Side-chain replacements in a minibinder against a protein adenylyltransferase

The surface this binder covers on its target, a protein adenylyltransferase, consists of a helix bearing both hydrophobic and charged side chains, together with neighbouring loops and strands. The binder has 64 residues, most of them in two helices.

Target sequence: MNEQMRSAREKVRGILQKNGIKRAAFFGSIVRGEMTDESDIDILIEFEGRKSLLDLAGLKLDLEDALQRRVDLLTYRSLHPMLKDRILAEQVQIL

Starting binder sequence: SAESEFFTEEDKKRIRKLIPVLERQLEEAERQAAEAGDEDREEIERLARRIRRRIEALKWALRQ

Every structure and outcome here is computed, and nothing has been measured in a laboratory. Each variant is made from the best design so far, called the baseline, and compared with it.

Are Arg14Glu and Leu58Tyr, taken together, predicted to bring a gain in affinity? Yes, predicted affinity improves. The starting binder cannot be placed reliably on the target, but in this variant Tyr58, in the second helix, rests against target Leu54 and Ala57, while Glu14, in the first, grazes target Leu54. A broad aromatic ring plausibly suits this hydrophobic patch, although neither replacement can be credited alone. Both enter the baseline.

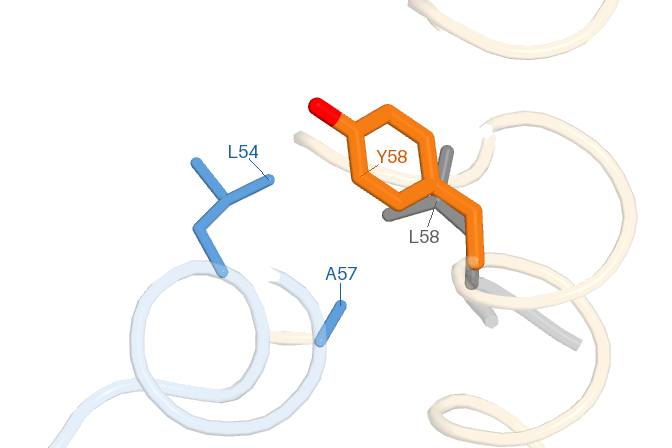
Leu58Tyr beside target Leu54 and Ala57, with the old side chain gray, the new one orange and target residues blue. Dashes in these pictures mark polar contacts in a single prediction; some don't hold up in repeat predictions, and the text doesn't count them.

Is the Ala57Val variant expected to enhance binding to the target? Yes, it enhances modelled binding. In the binder's second helix, alanine reaches only target Leu61, whereas valine also meets target Ala57 and Lys60, probably filling spare room. Elsewhere, binder Arg53 leaves target Leu61 and its salt bridge with Asp65 for the like charges of Lys60 and Arg70, and binder Trp60 loses target Leu73. Despite these apparent costs, Val57 is kept.

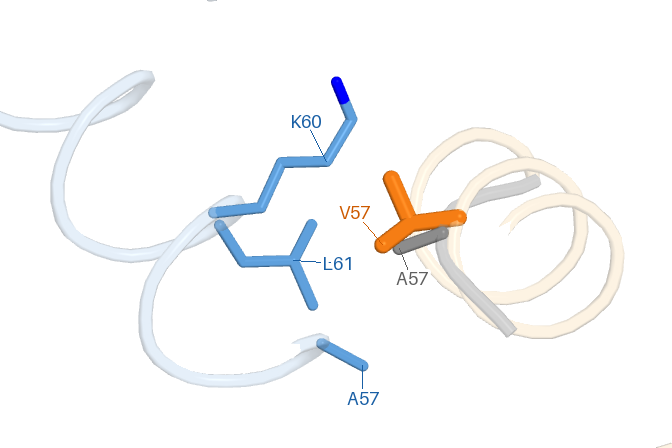
Binder Ala57Val with target Ala57, Lys60 and Leu61.

Does the Ile44Ala variant hold the target more tightly in the prediction? Seemingly yes. Neither side chain at this second-helix position makes a lasting contact with the target, so the contacts do not explain the gain. Ala44 is carried forward.

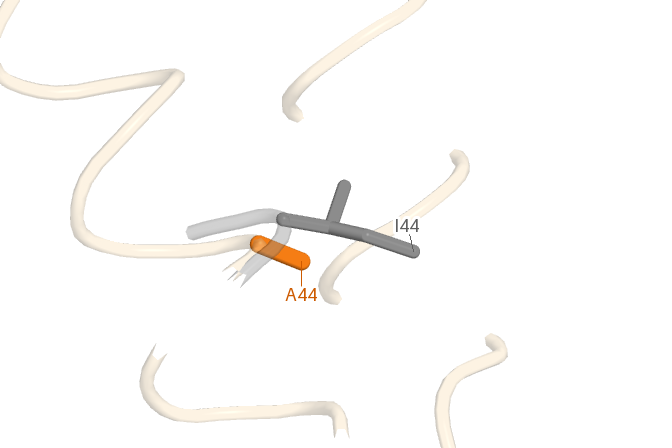
Ile44Ala, with no target residue near enough to draw.

Is Arg54Lys predicted to be a gain-of-affinity replacement? No, computed affinity is essentially unchanged. Both residues lean on target Leu61 from the second helix, and either long hydrocarbon stem can presumably supply that packing. The baseline keeps Arg54.

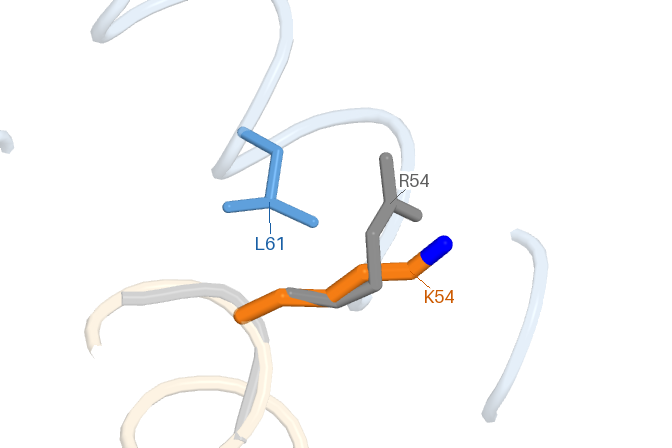
Arg54Lys next to target Leu61.

Does the Glu27Ala variant enhance modelled binding? No, predicted binding is about the same. This first-helix position has no steady partner on the target with either residue, which fits the lack of effect from removing its charge. Glu27 stays.

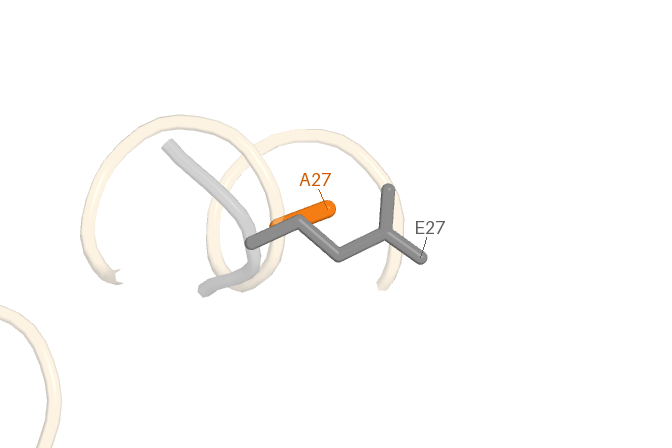
Glu27Ala, with no target residue within drawing range.

Is the Val21Ile variant expected to grip the target more tightly? Seemingly not; its predicted grip stays similar. Isoleucine adds a carbon to this first-helix side chain, but like valine it forms no persistent target contact. Val21 is retained.

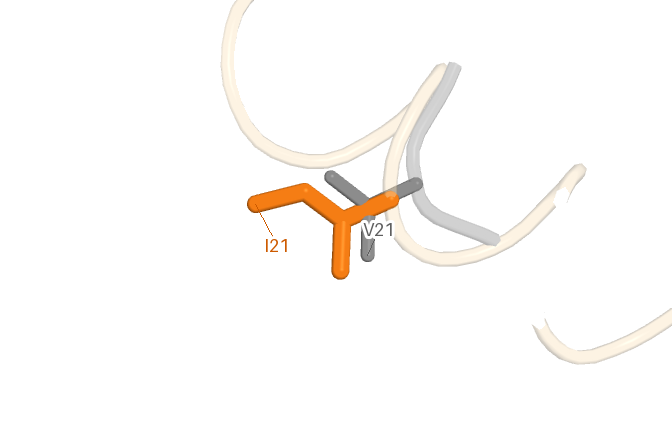
Val21Ile, with no target residue close enough to show.

Does Glu5Asp bring a computed gain in affinity? No, predicted affinity hardly moves. Glu5, in the binder's opening loop, lies against target Arg77, and the shorter aspartate keeps the charge but loses the contact. That contact therefore seems to contribute little. The baseline keeps Glu5.

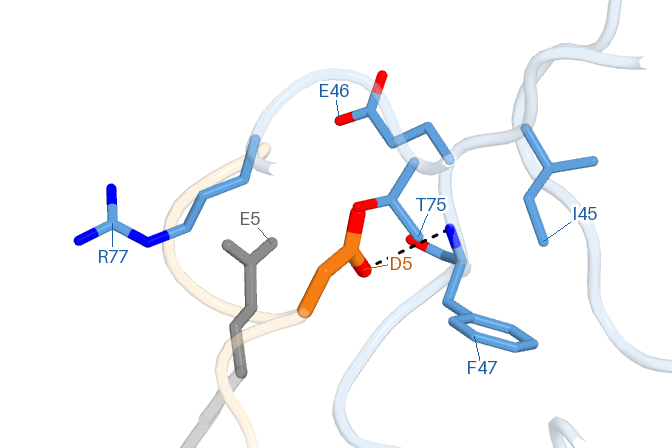
Glu5Asp with target Phe47, Thr75, Arg77 and their neighbours.

Is the variant combining Ile15Thr and Val57Phe predicted to enhance binding? No, it greatly reduces modelled binding, and the binder no longer has a dependable placement. In the baseline, first-helix Ile15 covers target Leu53 and Leu54, while Val57 fits against target Ala57, Lys60 and Leu61. Threonine may be too polar for the first site, or phenylalanine too bulky for the second, but their effects cannot be separated. Neither is kept.

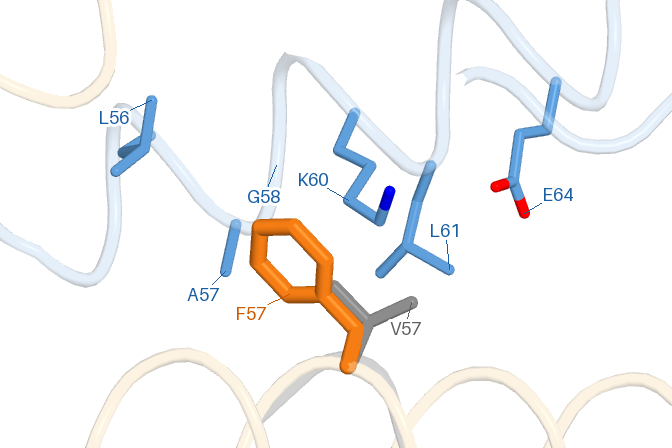
Val57Phe laid onto the baseline's pose, with target residues including Ala57, Lys60 and Leu61.

Does the Tyr58Ile variant have a tighter modelled hold on the target? Seemingly not; its predicted grip loosens. Tyrosine reaches from the second helix to target Leu54 and Ala57, whereas isoleucine keeps no steady contact. Hydrophobic character alone appears insufficient here without the reach of the ring. Tyr58 stays.

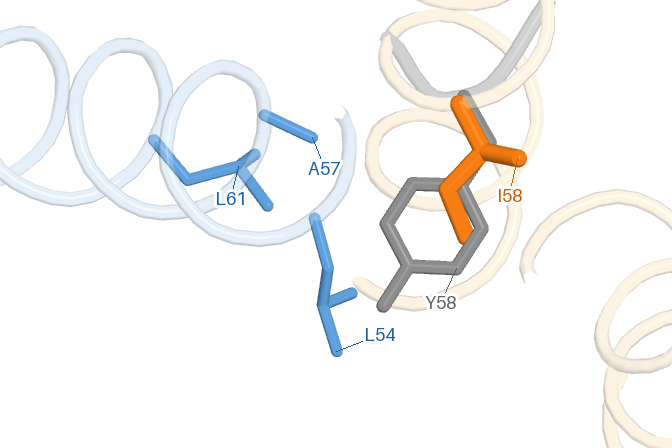
Tyr58Ile with target Leu54, Ala57 and Leu61.

Is Lys12Phe expected to raise affinity? Yes, computed affinity improves. Both side chains touch target Leu53 from the first helix, so the difference probably lies in the quality of the contact: a nonpolar ring should cover a leucine better than a flexible, charged lysine does. Phe12 joins the baseline.

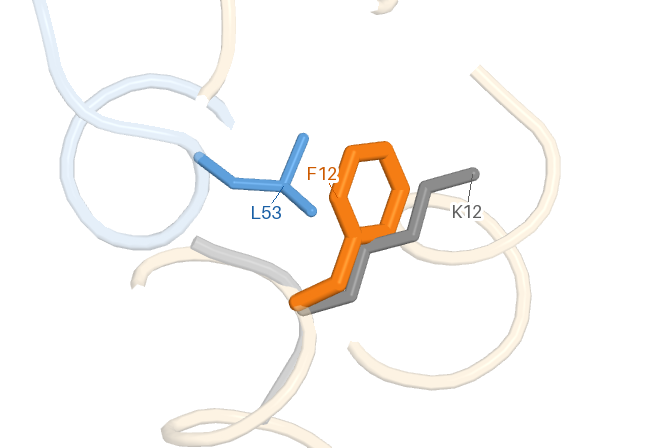
Lys12Phe beside target Leu53.

Does the variant with Phe6Trp and Phe12Leu enhance predicted binding? No, modelled binding falls sharply. In the opening loop, Trp6 keeps phenylalanine's contact with target Arg77 and adds target Phe47, while Leu12 still meets target Leu53. These contacts do not account for the drop. Leucine may cover less surface, or tryptophan may strain the loop, and both replacements are discarded.

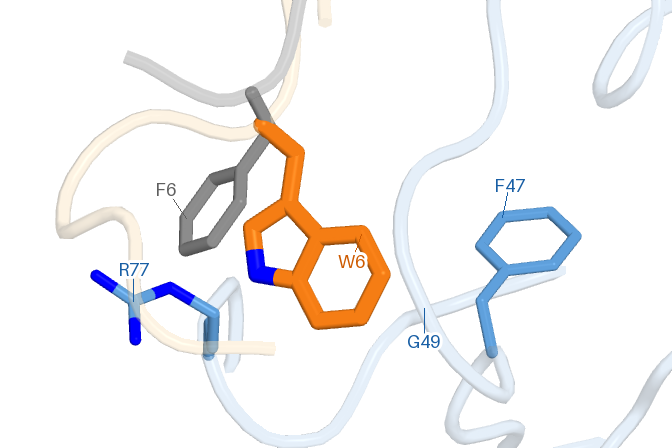
Phe6Trp with target Phe47, Gly49 and Arg77.

Is the variant carrying Phe7Ile, Ile15Val and Leu62Phe predicted to hold on more tightly? Seemingly not; its computed grip loosens greatly. Loop residue Phe7 lies across target Ser52, Leu53 and Leu56, whereas Ile7 shifts to target Arg50 and a backbone hydrogen bond with target Lys51. Val15 keeps target Leu54 but loses Leu53, which binder position 62, in the second helix, only brushes with either residue.

Binder Phe12 also lets go of target Leu53, binder Phe6 trades target Arg77 for Phe47 and Leu53, and binder Glu5 gains a hydrogen bond to target Thr75. The new contacts apparently fail to make up for the disturbed packing around Leu53, though no single replacement can be blamed. The baseline stands.

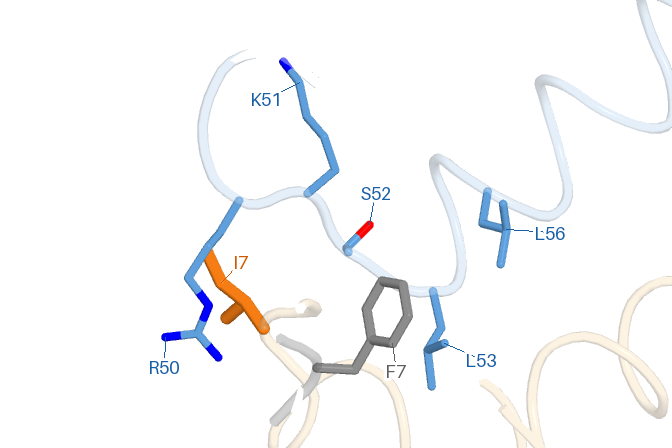
Phe7Ile with target Arg50, Lys51, Ser52, Leu53 and Leu56.

Do Phe7Tyr, Leu22Ala and Gln25Glu together give a predicted gain in affinity? Yes, modelled affinity improves. Tyr7 keeps an aromatic ring on target Ser52 and Leu53, though it no longer reaches Leu56. Binder positions 22 and 25, in the first helix, have no lasting target contact before or after. The contacts leave the source of the gain unclear, and all three replacements are carried forward.

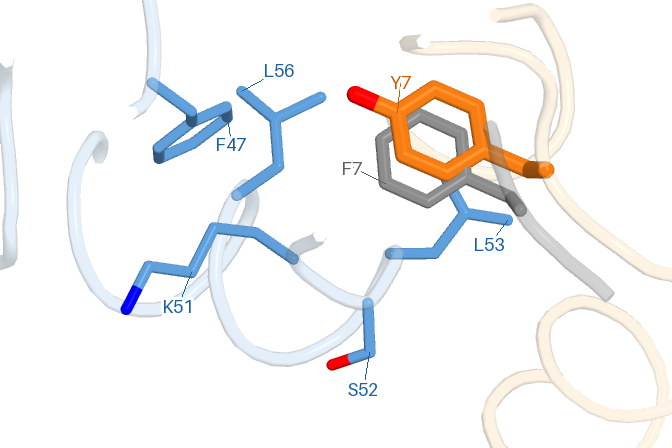
Phe7Tyr with target Phe47, Lys51, Ser52, Leu53 and Leu56.

Is the variant with Ile15Val alone expected to enhance binding? No, predicted binding is practically unaltered. Here valine touches both target Leu53 and Leu54, as isoleucine does, although binder Asp11 slips off Leu53. A slightly smaller hydrophobic residue seems tolerable, which suggests that valine alone did not cause the earlier triple variant's fall, though that baseline was different. Ile15 remains.

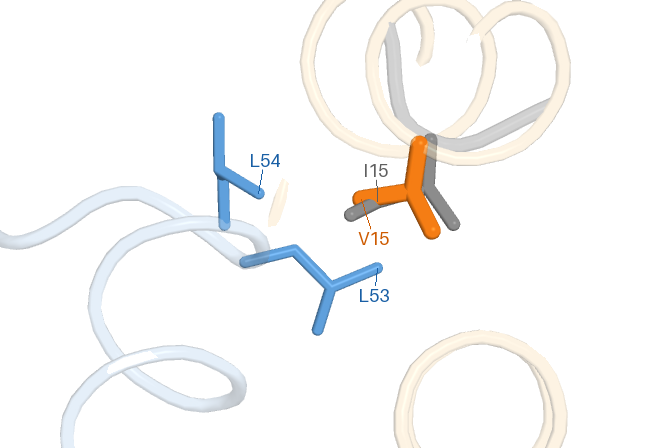
Ile15Val beside target Leu53 and Leu54.

Does the variant pairing Glu3Gln with Asp11Arg have a firmer predicted hold? Seemingly not; its modelled grip is far looser. Loop position 3 has no steady target contact either way. First-helix Asp11 sits against target Ser52 and Leu53, but Arg11 keeps only Ser52. Binder Tyr7 abandons both for target Arg50, and binder Phe12 loses target Leu53. A long, positive arginine may disrupt this cluster, although its effect is not isolated. Neither replacement is adopted.

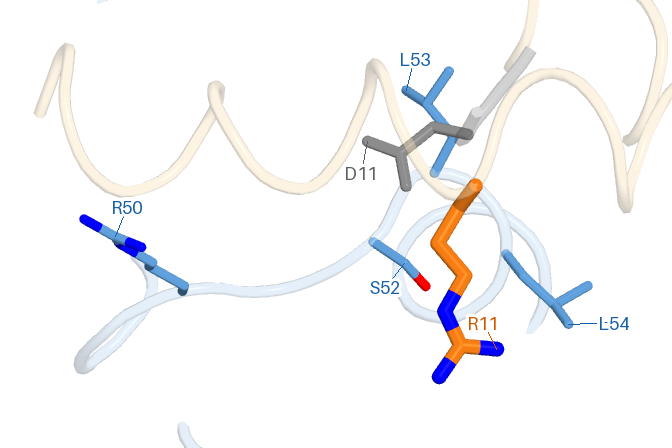
Asp11Arg with target Arg50, Ser52, Leu53 and Leu54.

Is Ile15His computed to be a gain-of-affinity replacement? No, it reduces predicted affinity. Isoleucine spans target Leu53 and Leu54, whereas histidine meets only Leu53, and binder Glu14 loses target Leu54 as well. A flat, polar ring probably fits these leucines less well than the branched hydrocarbon of isoleucine or valine. The baseline keeps Ile15.

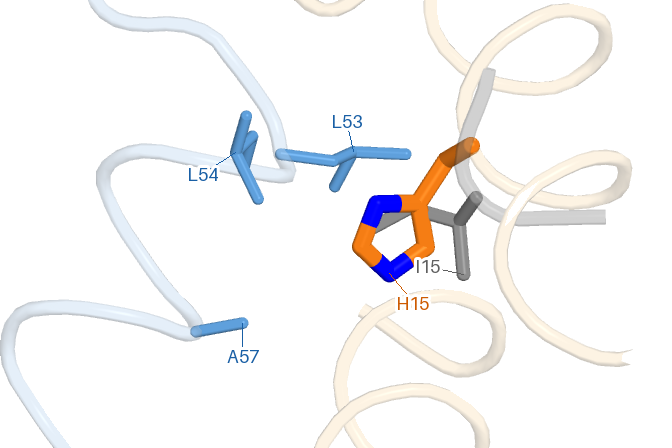
Ile15His with target Leu53, Leu54 and Ala57.

Does the Tyr7Ala variant enhance computed binding? No, it reduces predicted binding by a wide margin. Tyrosine covers target Ser52 and Leu53, but alanine only skims Leu53. Binder Phe6 moves onto target Phe47, Lys51 and Leu53 without making up the loss. This single replacement points to a need for a large side chain at position 7, probably an aromatic one, and Tyr7 stays.

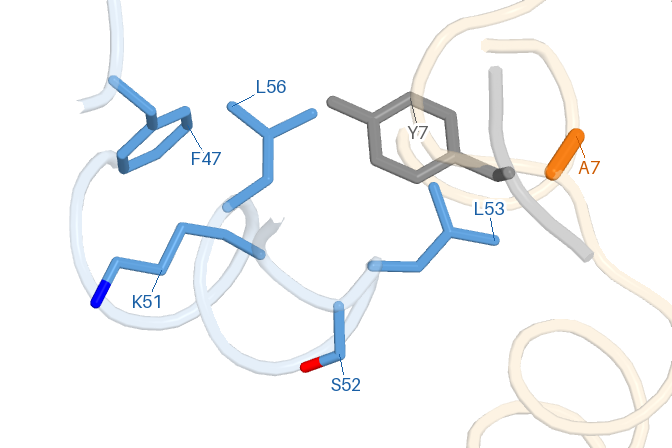
Tyr7Ala with target Phe47, Lys51, Ser52, Leu53 and Leu56.

The best design overall carries Phe7Tyr, Lys12Phe, Arg14Glu, Leu22Ala, Gln25Glu, Ile44Ala, Ala57Val and Leu58Tyr. Its interface is modelled with confidence, and its predicted binding is far better than that of the starting design.

Final binder sequence: SAESEFYTEEDFKEIRKLIPVAERELEEAERQAAEAGDEDREEAERLARRIRRRIEVYKWALRQ

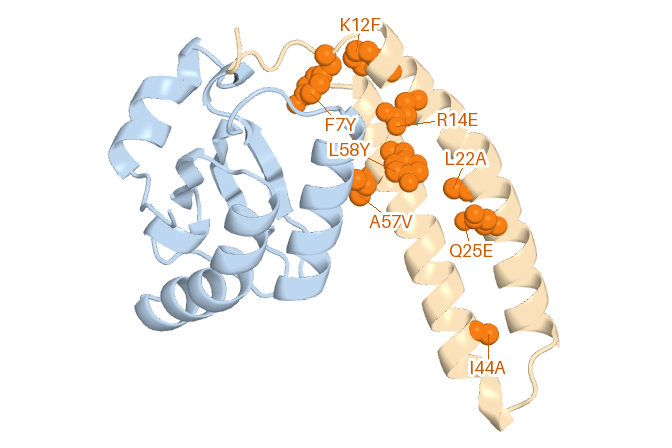
The whole final complex, with the target pale blue, the binder pale orange and side chains that differ from the start as orange spheres.

Against this target, the predictions favor a binder that covers the hydrophobic helix surface from Leu53 to Leu61. Around target Ser52, Leu53 and Leu54, they favor aromatic rings at binder positions 7 and 12 and a branched hydrophobic residue, isoleucine or valine, at 15. Further along, they favor tyrosine at binder position 58 to reach target Ala57, and valine at 57 against target Ala57, Lys60 and Leu61. Arginine and lysine serve about equally at binder position 54. Binder Arg50 and Arg53 form salt bridges with target Asp65 and Glu64 respectively, though no variant tests their worth directly.

The predictions disfavor removing the ring at binder position 7 or 58, or placing histidine at 15. Threonine at 15, phenylalanine at 57, arginine at 11, tryptophan at 6 and leucine at 12 also call for caution, although each is seen only in combination. Several of the largest predicted losses come with disturbed packing around target Leu53, so preserving that cluster appears to matter more than adding contacts beside it.